# Side-chain swaps in an antibody Fv modelled against selenium-dependent molybdenum hydroxylase 1

The target was bacterial selenium-dependent molybdenum hydroxylase 1, possibly a single domain of it.

Target sequence: MIRFKLDGAPREYAGDPGGSLLRWLRDEAGVTGVKDGCSPQAACGCCTVEVGGKAVLSCVTSMSQVAGKDVATLESIPAPA

Starting Fv, numbered sequentially along each chain: VH: EVQLLESGGGLVQPGGSLRLSCAASGLTISDYYMTWVRQAPGKGLEWVSGIGVFTLTIYYADSVKGRFTISRDNSKNTLYLQMNSLRAEDTAVYYCAKFDMFNDIYDYWGQGTLVTVSS VL: DIQMTQSPSSLSASVGDRVTITCRSSQGIYNNLAWYQQKPEKAPQSLIYAASNLKSGVPSRFSGSGSGTDFTLTISNLQPEDFATYYCQQQLSTPDTFGGGTKVEIK

Backbone model:
């Protein structure tokens, strides 16, 4: 059981620890702001999220890498001041 | 080619202040999680501070909280560390480092700048 | 904070030797572990990410293994350029703590 936060809300993941964060965000969490257009090569920033404050490409991020961390998507971030 | 170049180190008295700079070329600094890591003479590596990308989240080691401020100037493509209330134990080589968006590791480091805090 | 305990603190070895360096975390970190090499008066250089993956350009004589709390860096067929200090670092939670380092010295 992997426990983490998505945009401030607690989430649990019981699947394969090697599972794709991008796939989970799109398929299970309904996050539409992340795209898999650059998967698997990760050639663009369309799948960028922050995990524990660090910018990563969700298309190459495993679910085990989010354990205990805050995942922040671009959709949840207030417009810059 | 990616390069990180630290500057601003020097000799300073206890209680003094310095600002370190890390000028970047070959990358856009605002796209990455950036850090400062220090190494006291003859000692190991110590993580000091990091600054996030779009959450604007800033992190400090407990040993420097309230005294050091990390920031960046995107127009100059430069990371900063403002160090106030310096103590002898802050004497170290200070490195800036970039976290890799693809592989979970700090993949580019500067050459370091020496800060010496001594009477 | 997650503590990283690295052993040994130093070792002596000859060219051609196989050396093993261990790193233990105070709690489970899955595979969130990196290895760095540092030569005297130089910045650290990245070696291994996610416990076992070699960075591009790193010789295949370097290997990493482990998950959870116990991790190993192995250098087979030690070369003259491998005499350096090696650091592990956890990357599960801030602060991104380093191990104390292992100095590999020529015998």

Nothing was tested at the bench, so all structures and effects on binding here are computed predictions.

## 1. VH G52T

VH G52, in CDR-H2, made only glancing contact with target E50 and G53. The swap to threonine was strongly disfavored by the calculation.

The variant had no reliable pose, so its contacts could not be read. The neighboring VH residues V53, F54 and T55 all used their backbones to hydrogen-bond to target E50. Glycine may have let the loop lie close enough for that, or allowed a bend that other residues adopt poorly.

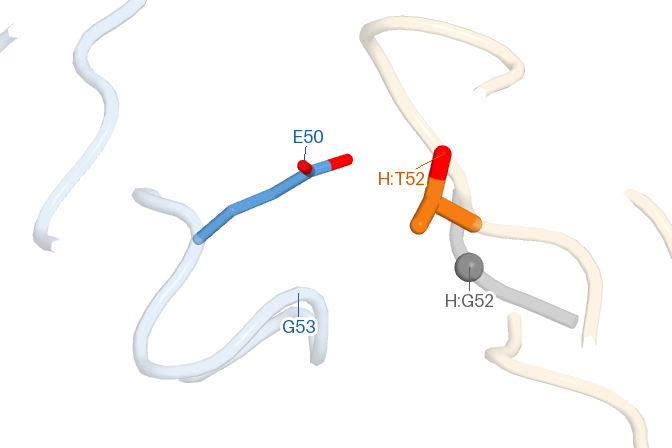
VH G52T near target E50 and G53, with the old residue in gray, the new one in orange and target residues in blue. In every panel, a dashed line is a polar contact in that particular model; the text goes by what most predictions agree on, which may be fewer bonds.

## 2. VH V53Y

VH V53 packed against target A55, and its backbone hydrogen-bonded to target E50. With tyrosine there, predicted binding was weaker.

The model could not place this complex with confidence. A plausible reading is that compact valine fitted against the target strand, whereas a long aromatic side chain could not without shifting CDR-H2.

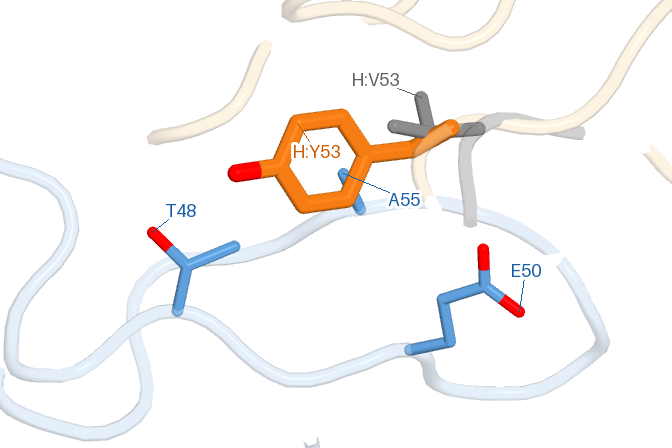
VH V53Y shown with target T48, E50 and A55.

## 3. VH D104N and VL L92D

VH D104, in CDR-H3, hydrogen-bonded to target Q65. VL L92, in CDR-L3, packed against target K69 and also bonded to it through the backbone. Predicted affinity fell sharply with the two swaps together.

No trustworthy pose emerged, and this variant alone could not apportion the loss. Asparagine removed a charge while keeping a similar shape, and aspartate put a charge where a hydrophobic side chain had been. Having a target lysine nearby was evidently not enough to make the combination work.

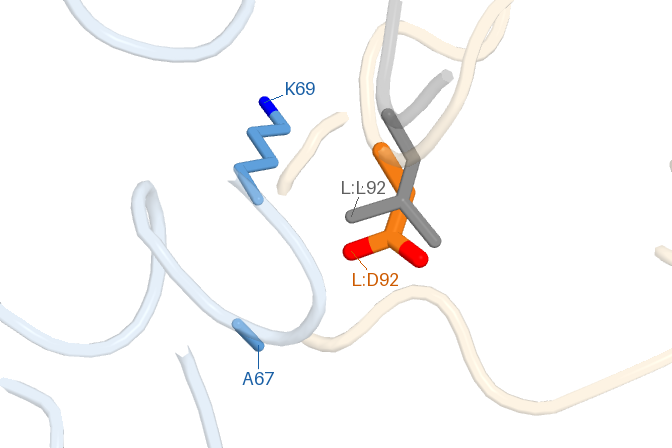
VL L92D beside target A67 and K69.

## 4. VH G52K

The glycine that skimmed target E50 and G53 was here swapped for lysine. This was predicted to be highly deleterious.

Again the binding mode was unresolved. Lysine could in principle pair with target E50, but charge complementarity only helps if the side chain fits. As with threonine, the likely problem was space or backbone geometry.

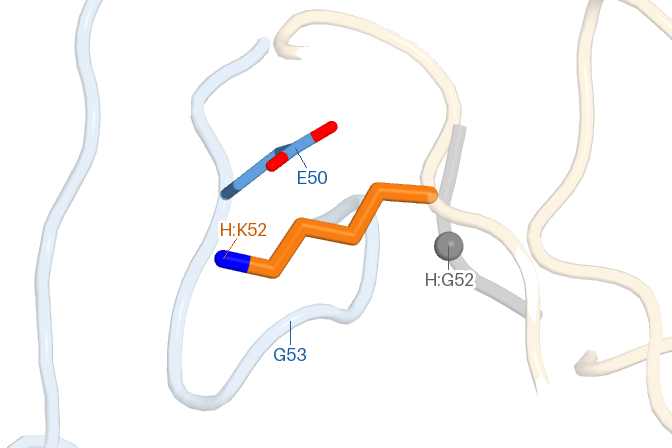
VH G52K with target E50 and G53.

## 5. VL N31D and VL D96E

VL N31, in CDR-L1, just brushed target S64, while VL D96, in CDR-L3, formed a salt bridge with target K54. The pair of swaps was predicted to stabilize the complex, and this became the best design so far.

VL D31 now hydrogen-bonded to target S64, and VL E96 kept the salt bridge. Elsewhere, VL N32 gained a bond to the backbone of target S64, and VH V53 a backbone bond to target G53. VH F54 traded target V49 for A55, and VL L92 stopped packing on target K69.

A carboxylate is a good acceptor for a serine hydroxyl, and the longer glutamate may have reached the lysine more comfortably. Either swap, or both, could have supplied the gain.

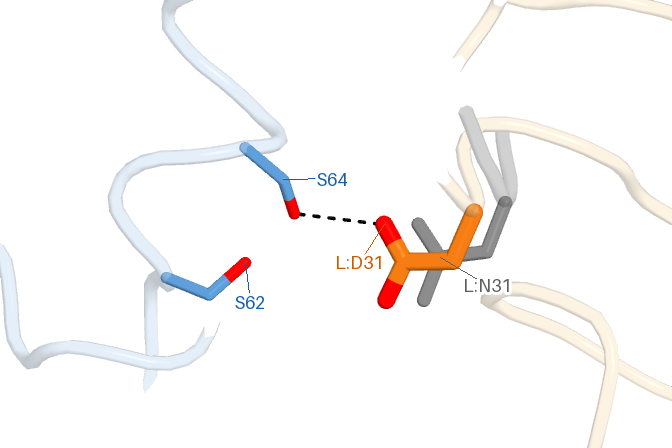
VL N31D next to target S62 and S64.

## 6. VH M101I

VH M101, in CDR-H3, lay against the target strand formed by A55, V56 and L57. Isoleucine was predicted to be neutral and was not carried forward.

It packed on the same residues and made a backbone-to-backbone hydrogen bond with target L57, as methionine had in the starting design. VH F54 lost its contact with target A55. This patch seemed to accept a medium-sized hydrophobic side chain, branched or not.

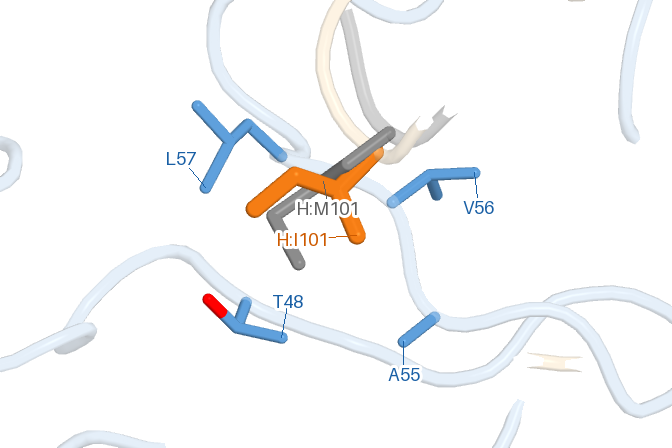
VH M101I against target T48, A55, V56 and L57.

## 7. VL Y30V

VL Y30, in CDR-L1, spread across target I2, P17, S64 and A67. The swap to valine made predicted binding much weaker.

The pose was too uncertain to interpret. The tyrosine ring had bridged parts of the target that are far apart in sequence, and valine was probably too small to cover that surface.

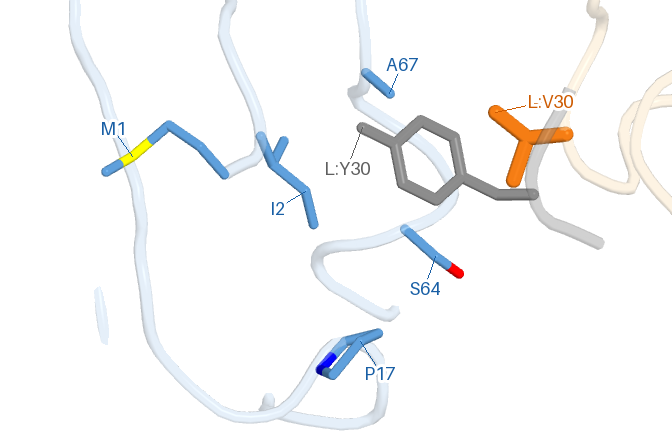
VL Y30V among target M1, I2, P17, S64 and A67.

## 8. VL N32Q

VL N32 hydrogen-bonded to the backbone of target S64, in a short helix. Lengthening it to glutamine was favored by the calculation, and the swap joined the best design so far.

VL Q32 bonded to the backbones of target S64 and A67, packed on Q65 and hydrogen-bonded to K69. Next door, VL D31 gained a bond to target Q65, while VH D104 went from bonding with that residue to packing on it. VL Y30 lost target I2, and VH F54 moved back from target A55 to V49.

The extra methylene probably brought the amide within reach of the end of the helix, where backbone carbonyls often lack partners. An amide can donate to those while accepting from a lysine.

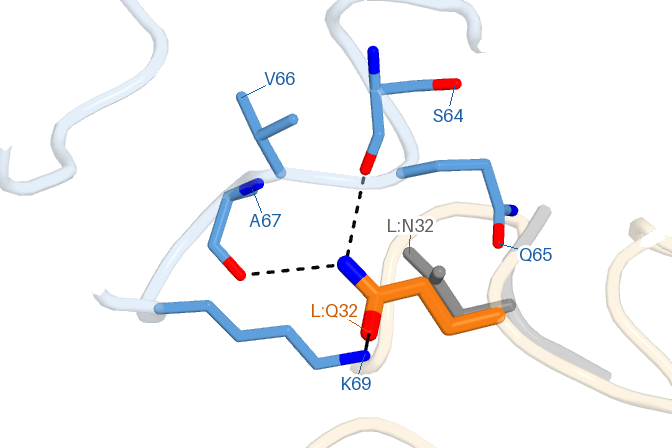
VL N32Q with target S64, Q65, V66, A67 and K69.

## 9. VH F54L and VH T55D

VH F54 packed on target V49, E50, L74 and I77. VH T55 packed on target E50 and hydrogen-bonded to it, and both residues also bonded to E50 through their backbones. Together the swaps were predicted to destabilize the complex severely.

No dependable structure was obtained. Leucine may have underfilled the hydrophobic patch, and aspartate would have put a negative charge beside a glutamate. Both explanations are reasonable, but the swaps were never tested apart.

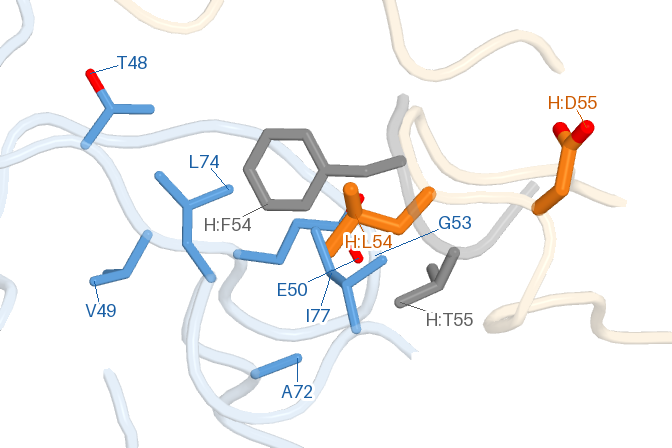
VH F54L and T55D with target T48, V49, E50, G53, A72, L74 and I77.

## 10. VH G52W

VH G52, still only grazing target E50 and G53, was swapped for tryptophan. Predicted affinity fell steeply.

The model again settled on no clear pose. Small polar, long charged and large aromatic side chains had now all fared badly here, which pointed to a need for glycine itself. A residue with almost no contacts can still be essential to how its loop sits.

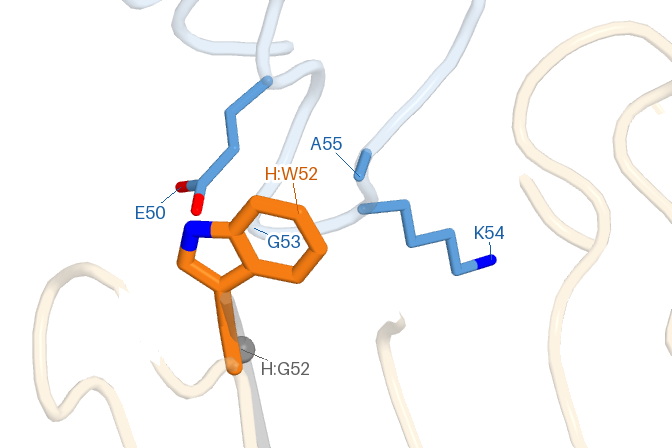
VH G52W laid onto the earlier design's pose, with target E50, G53, K54 and A55.

## 11. VL Q32L

VL Q32 hydrogen-bonded to target K69 and the backbones of S64 and A67, and packed on Q65. Leucine was predicted to be deleterious.

It packed on target S64 and Q65 but made none of those hydrogen bonds, and VL D31 lost its bond to Q65. VH D104 regained its own bond to target Q65 and some packing shifted elsewhere, apparently without compensating. This position seemed to need polar groups as well as bulk.

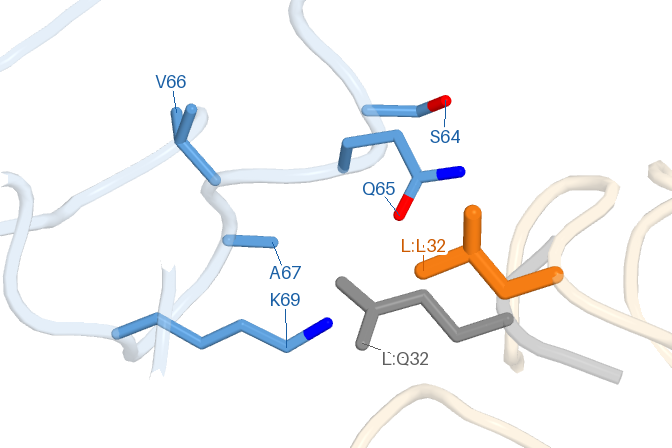
VL Q32L beside target S64, Q65, V66, A67 and K69.

## 12. VL L92F

By this point VL L92 was only in marginal contact with target A67 and K69. Predicted affinity rose with phenylalanine, giving a new best design so far.

The ring packed on target A67 and G68, with no other contact changes. Alanine and glycine leave a loop's backbone exposed, and a flat aromatic ring probably covered that shallow surface better than leucine could.

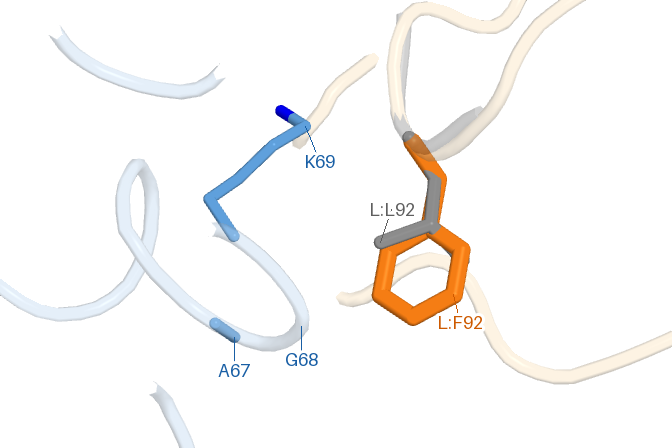
VL L92F at target A67, G68 and K69.

## 13. VH D104P

VH D104 was packing on target Q65, without its original hydrogen bond. Proline was predicted to be beneficial and was kept in the best design so far.

It packed on the same target residue, and VH F54 regained contact with target A55. These small changes did not clearly explain the gain. Proline may have stiffened CDR-H3 in a suitable shape, or removed the cost of partly burying an unpaired charge.

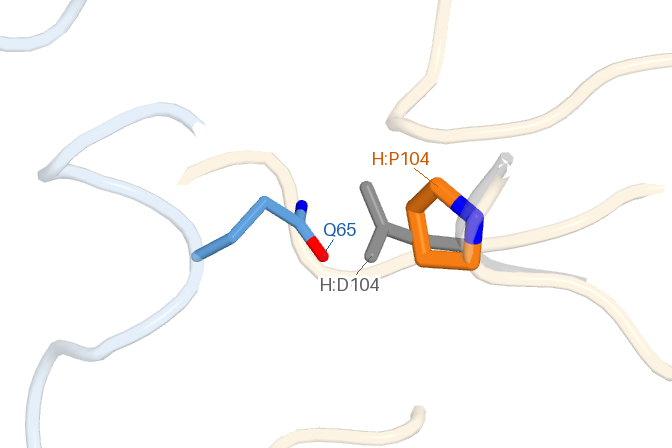
VH D104P alongside target Q65.

## 14. VL D31N and VL Q32N

VL D31 hydrogen-bonded to target S64 and Q65. VL Q32 bonded to target K69 and the backbones of S64, Q65 and A67, and also packed on Q65. Returning both to their starting asparagines was disfavored by the calculation.

VL N31 kept only the bond to target S64, while VL N32 held on to K69 and the S64 backbone. Both lost target Q65, VL N32 no longer reached A67, and VL F92 slipped off G68. The thinner network fitted the earlier evidence for glutamine's reach, although the share due to position 31 could not be separated.

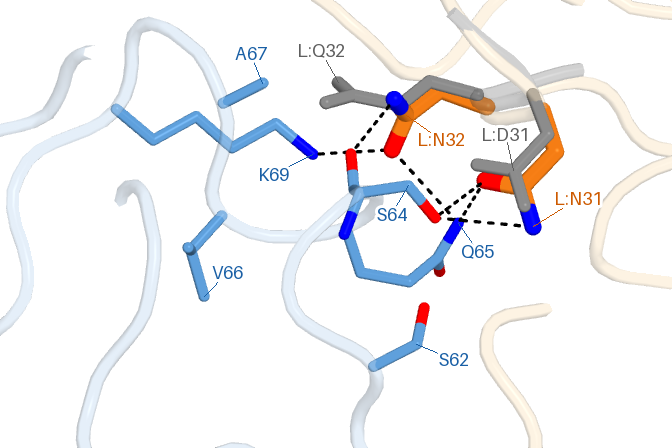
VL D31N and Q32N with target S62, S64, Q65, V66, A67 and K69.

## 15. VL F92D

VL F92 rested on target A67 and G68. Predicted binding was far weaker with aspartate in its place.

VL D92 hardly reached target A67 or K69 and formed no salt bridge. Backbone hydrogen bonds linking VL D31 and Q32 to target Q65 also disappeared. The site appeared to reward nonpolar coverage, which a short, charged side chain could not give. Aspartate here may therefore have contributed to the loss in variant 3, though the effect of VH D104N remained unknown.

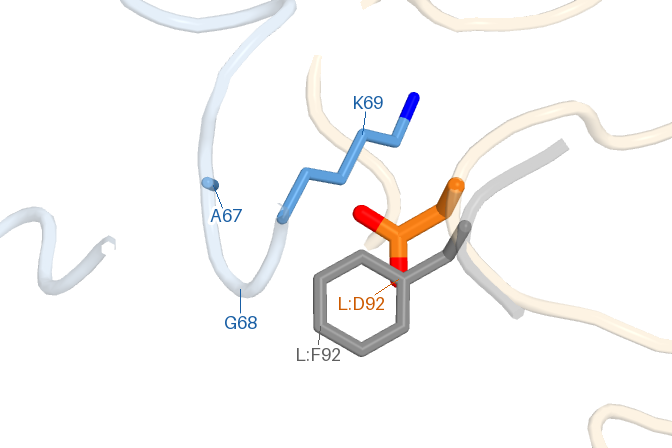
VL F92D near target A67, G68 and K69.

## 16. VH F102W

VH F102, in CDR-H3, packed on target A42 and L57. Tryptophan left predicted affinity essentially unchanged, so phenylalanine stayed.

The larger ring touched the same residues, and VL Y30 picked up a hydrogen bond to the backbone of target M1. There was apparently room for extra bulk, but little additional surface for it to use.

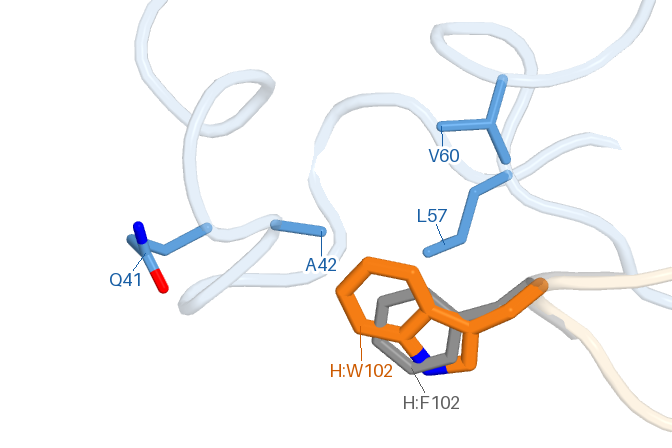
VH F102W with target Q41, A42, L57 and V60.

## 17. VL D31W

VL D31 hydrogen-bonded to target S64 and Q65, reaching Q65 through its backbone as well. Tryptophan was predicted to destabilize the complex greatly.

The indole packed on target P17 and S64, but the position's hydrogen bonds were gone. The new packing probably could not repay that loss on such a polar stretch of helix.

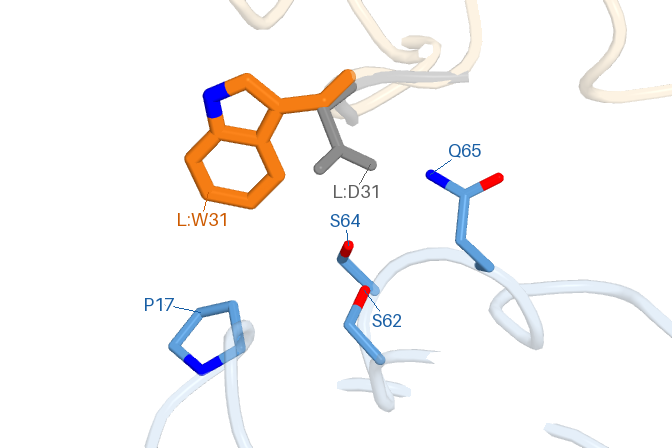
VL D31W beside target P17, S62, S64 and Q65.

## The best design and what this target wants

The best design overall was variant 13, which carried VH D104P and VL N31D, N32Q, L92F and D96E. Its predicted binding was much stronger than that of the starting Fv, and its interface was modelled with confidence.

Final sequence: VH: EVQLLESGGGLVQPGGSLRLSCAASGLTISDYYMTWVRQAPGKGLEWVSGIGVFTLTIYYADSVKGRFTISRDNSKNTLYLQMNSLRAEDTAVYYCAKFDMFNPIYDYWGQGTLVTVSS VL: DIQMTQSPSSLSASVGDRVTITCRSSQGIYDQLAWYQQKPEKAPQSLIYAASNLKSGVPSRFSGSGSGTDFTLTISNLQPEDFATYYCQQQFSTPETFGGGTKVEIK

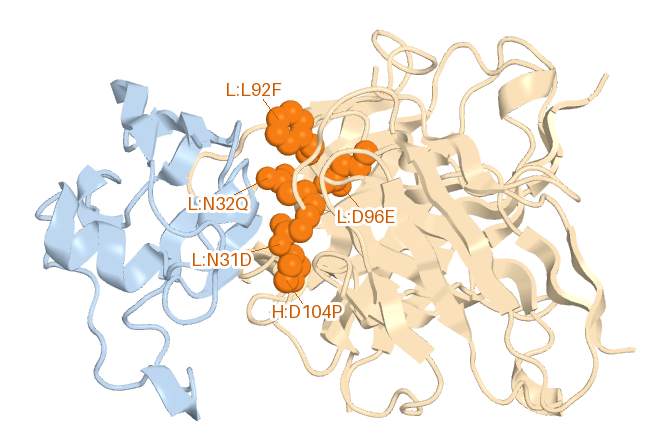
The whole final complex, with the target in pale blue, the binder in pale orange and side chains that differ from the start as orange spheres.

On the VH side, the predictions favored keeping CDR-H2 intact around target E50: glycine at 52, compact valine at 53, phenylalanine at 54 on the patch around target L74 and I77, and threonine at 55. The last two were only tested together. CDR-H3 suited a medium hydrophobe at 101 and an aromatic at 102, both on target L57, and proline at 104 against target Q65. VH Y33, Y59 and F99 contacted the target's G52 to K54 stretch but were never varied.

On the VL side, they favored aromatic rings at 30 and 92 around target A67, with small polar aspartate at 31 and longer glutamine at 32 bonding to the S64 to K69 segment. An acidic residue at VL 96 paired with target K54, and the backbone of the unvaried VL Q91 bonded to target K69.

The calculations argued against any of the tested side chains at VH 52, a bulky ring at VH 53, shrinking VL 30, an acid at VL 92, and trading the hydrogen bonds of VL 31 or 32 for hydrophobic packing.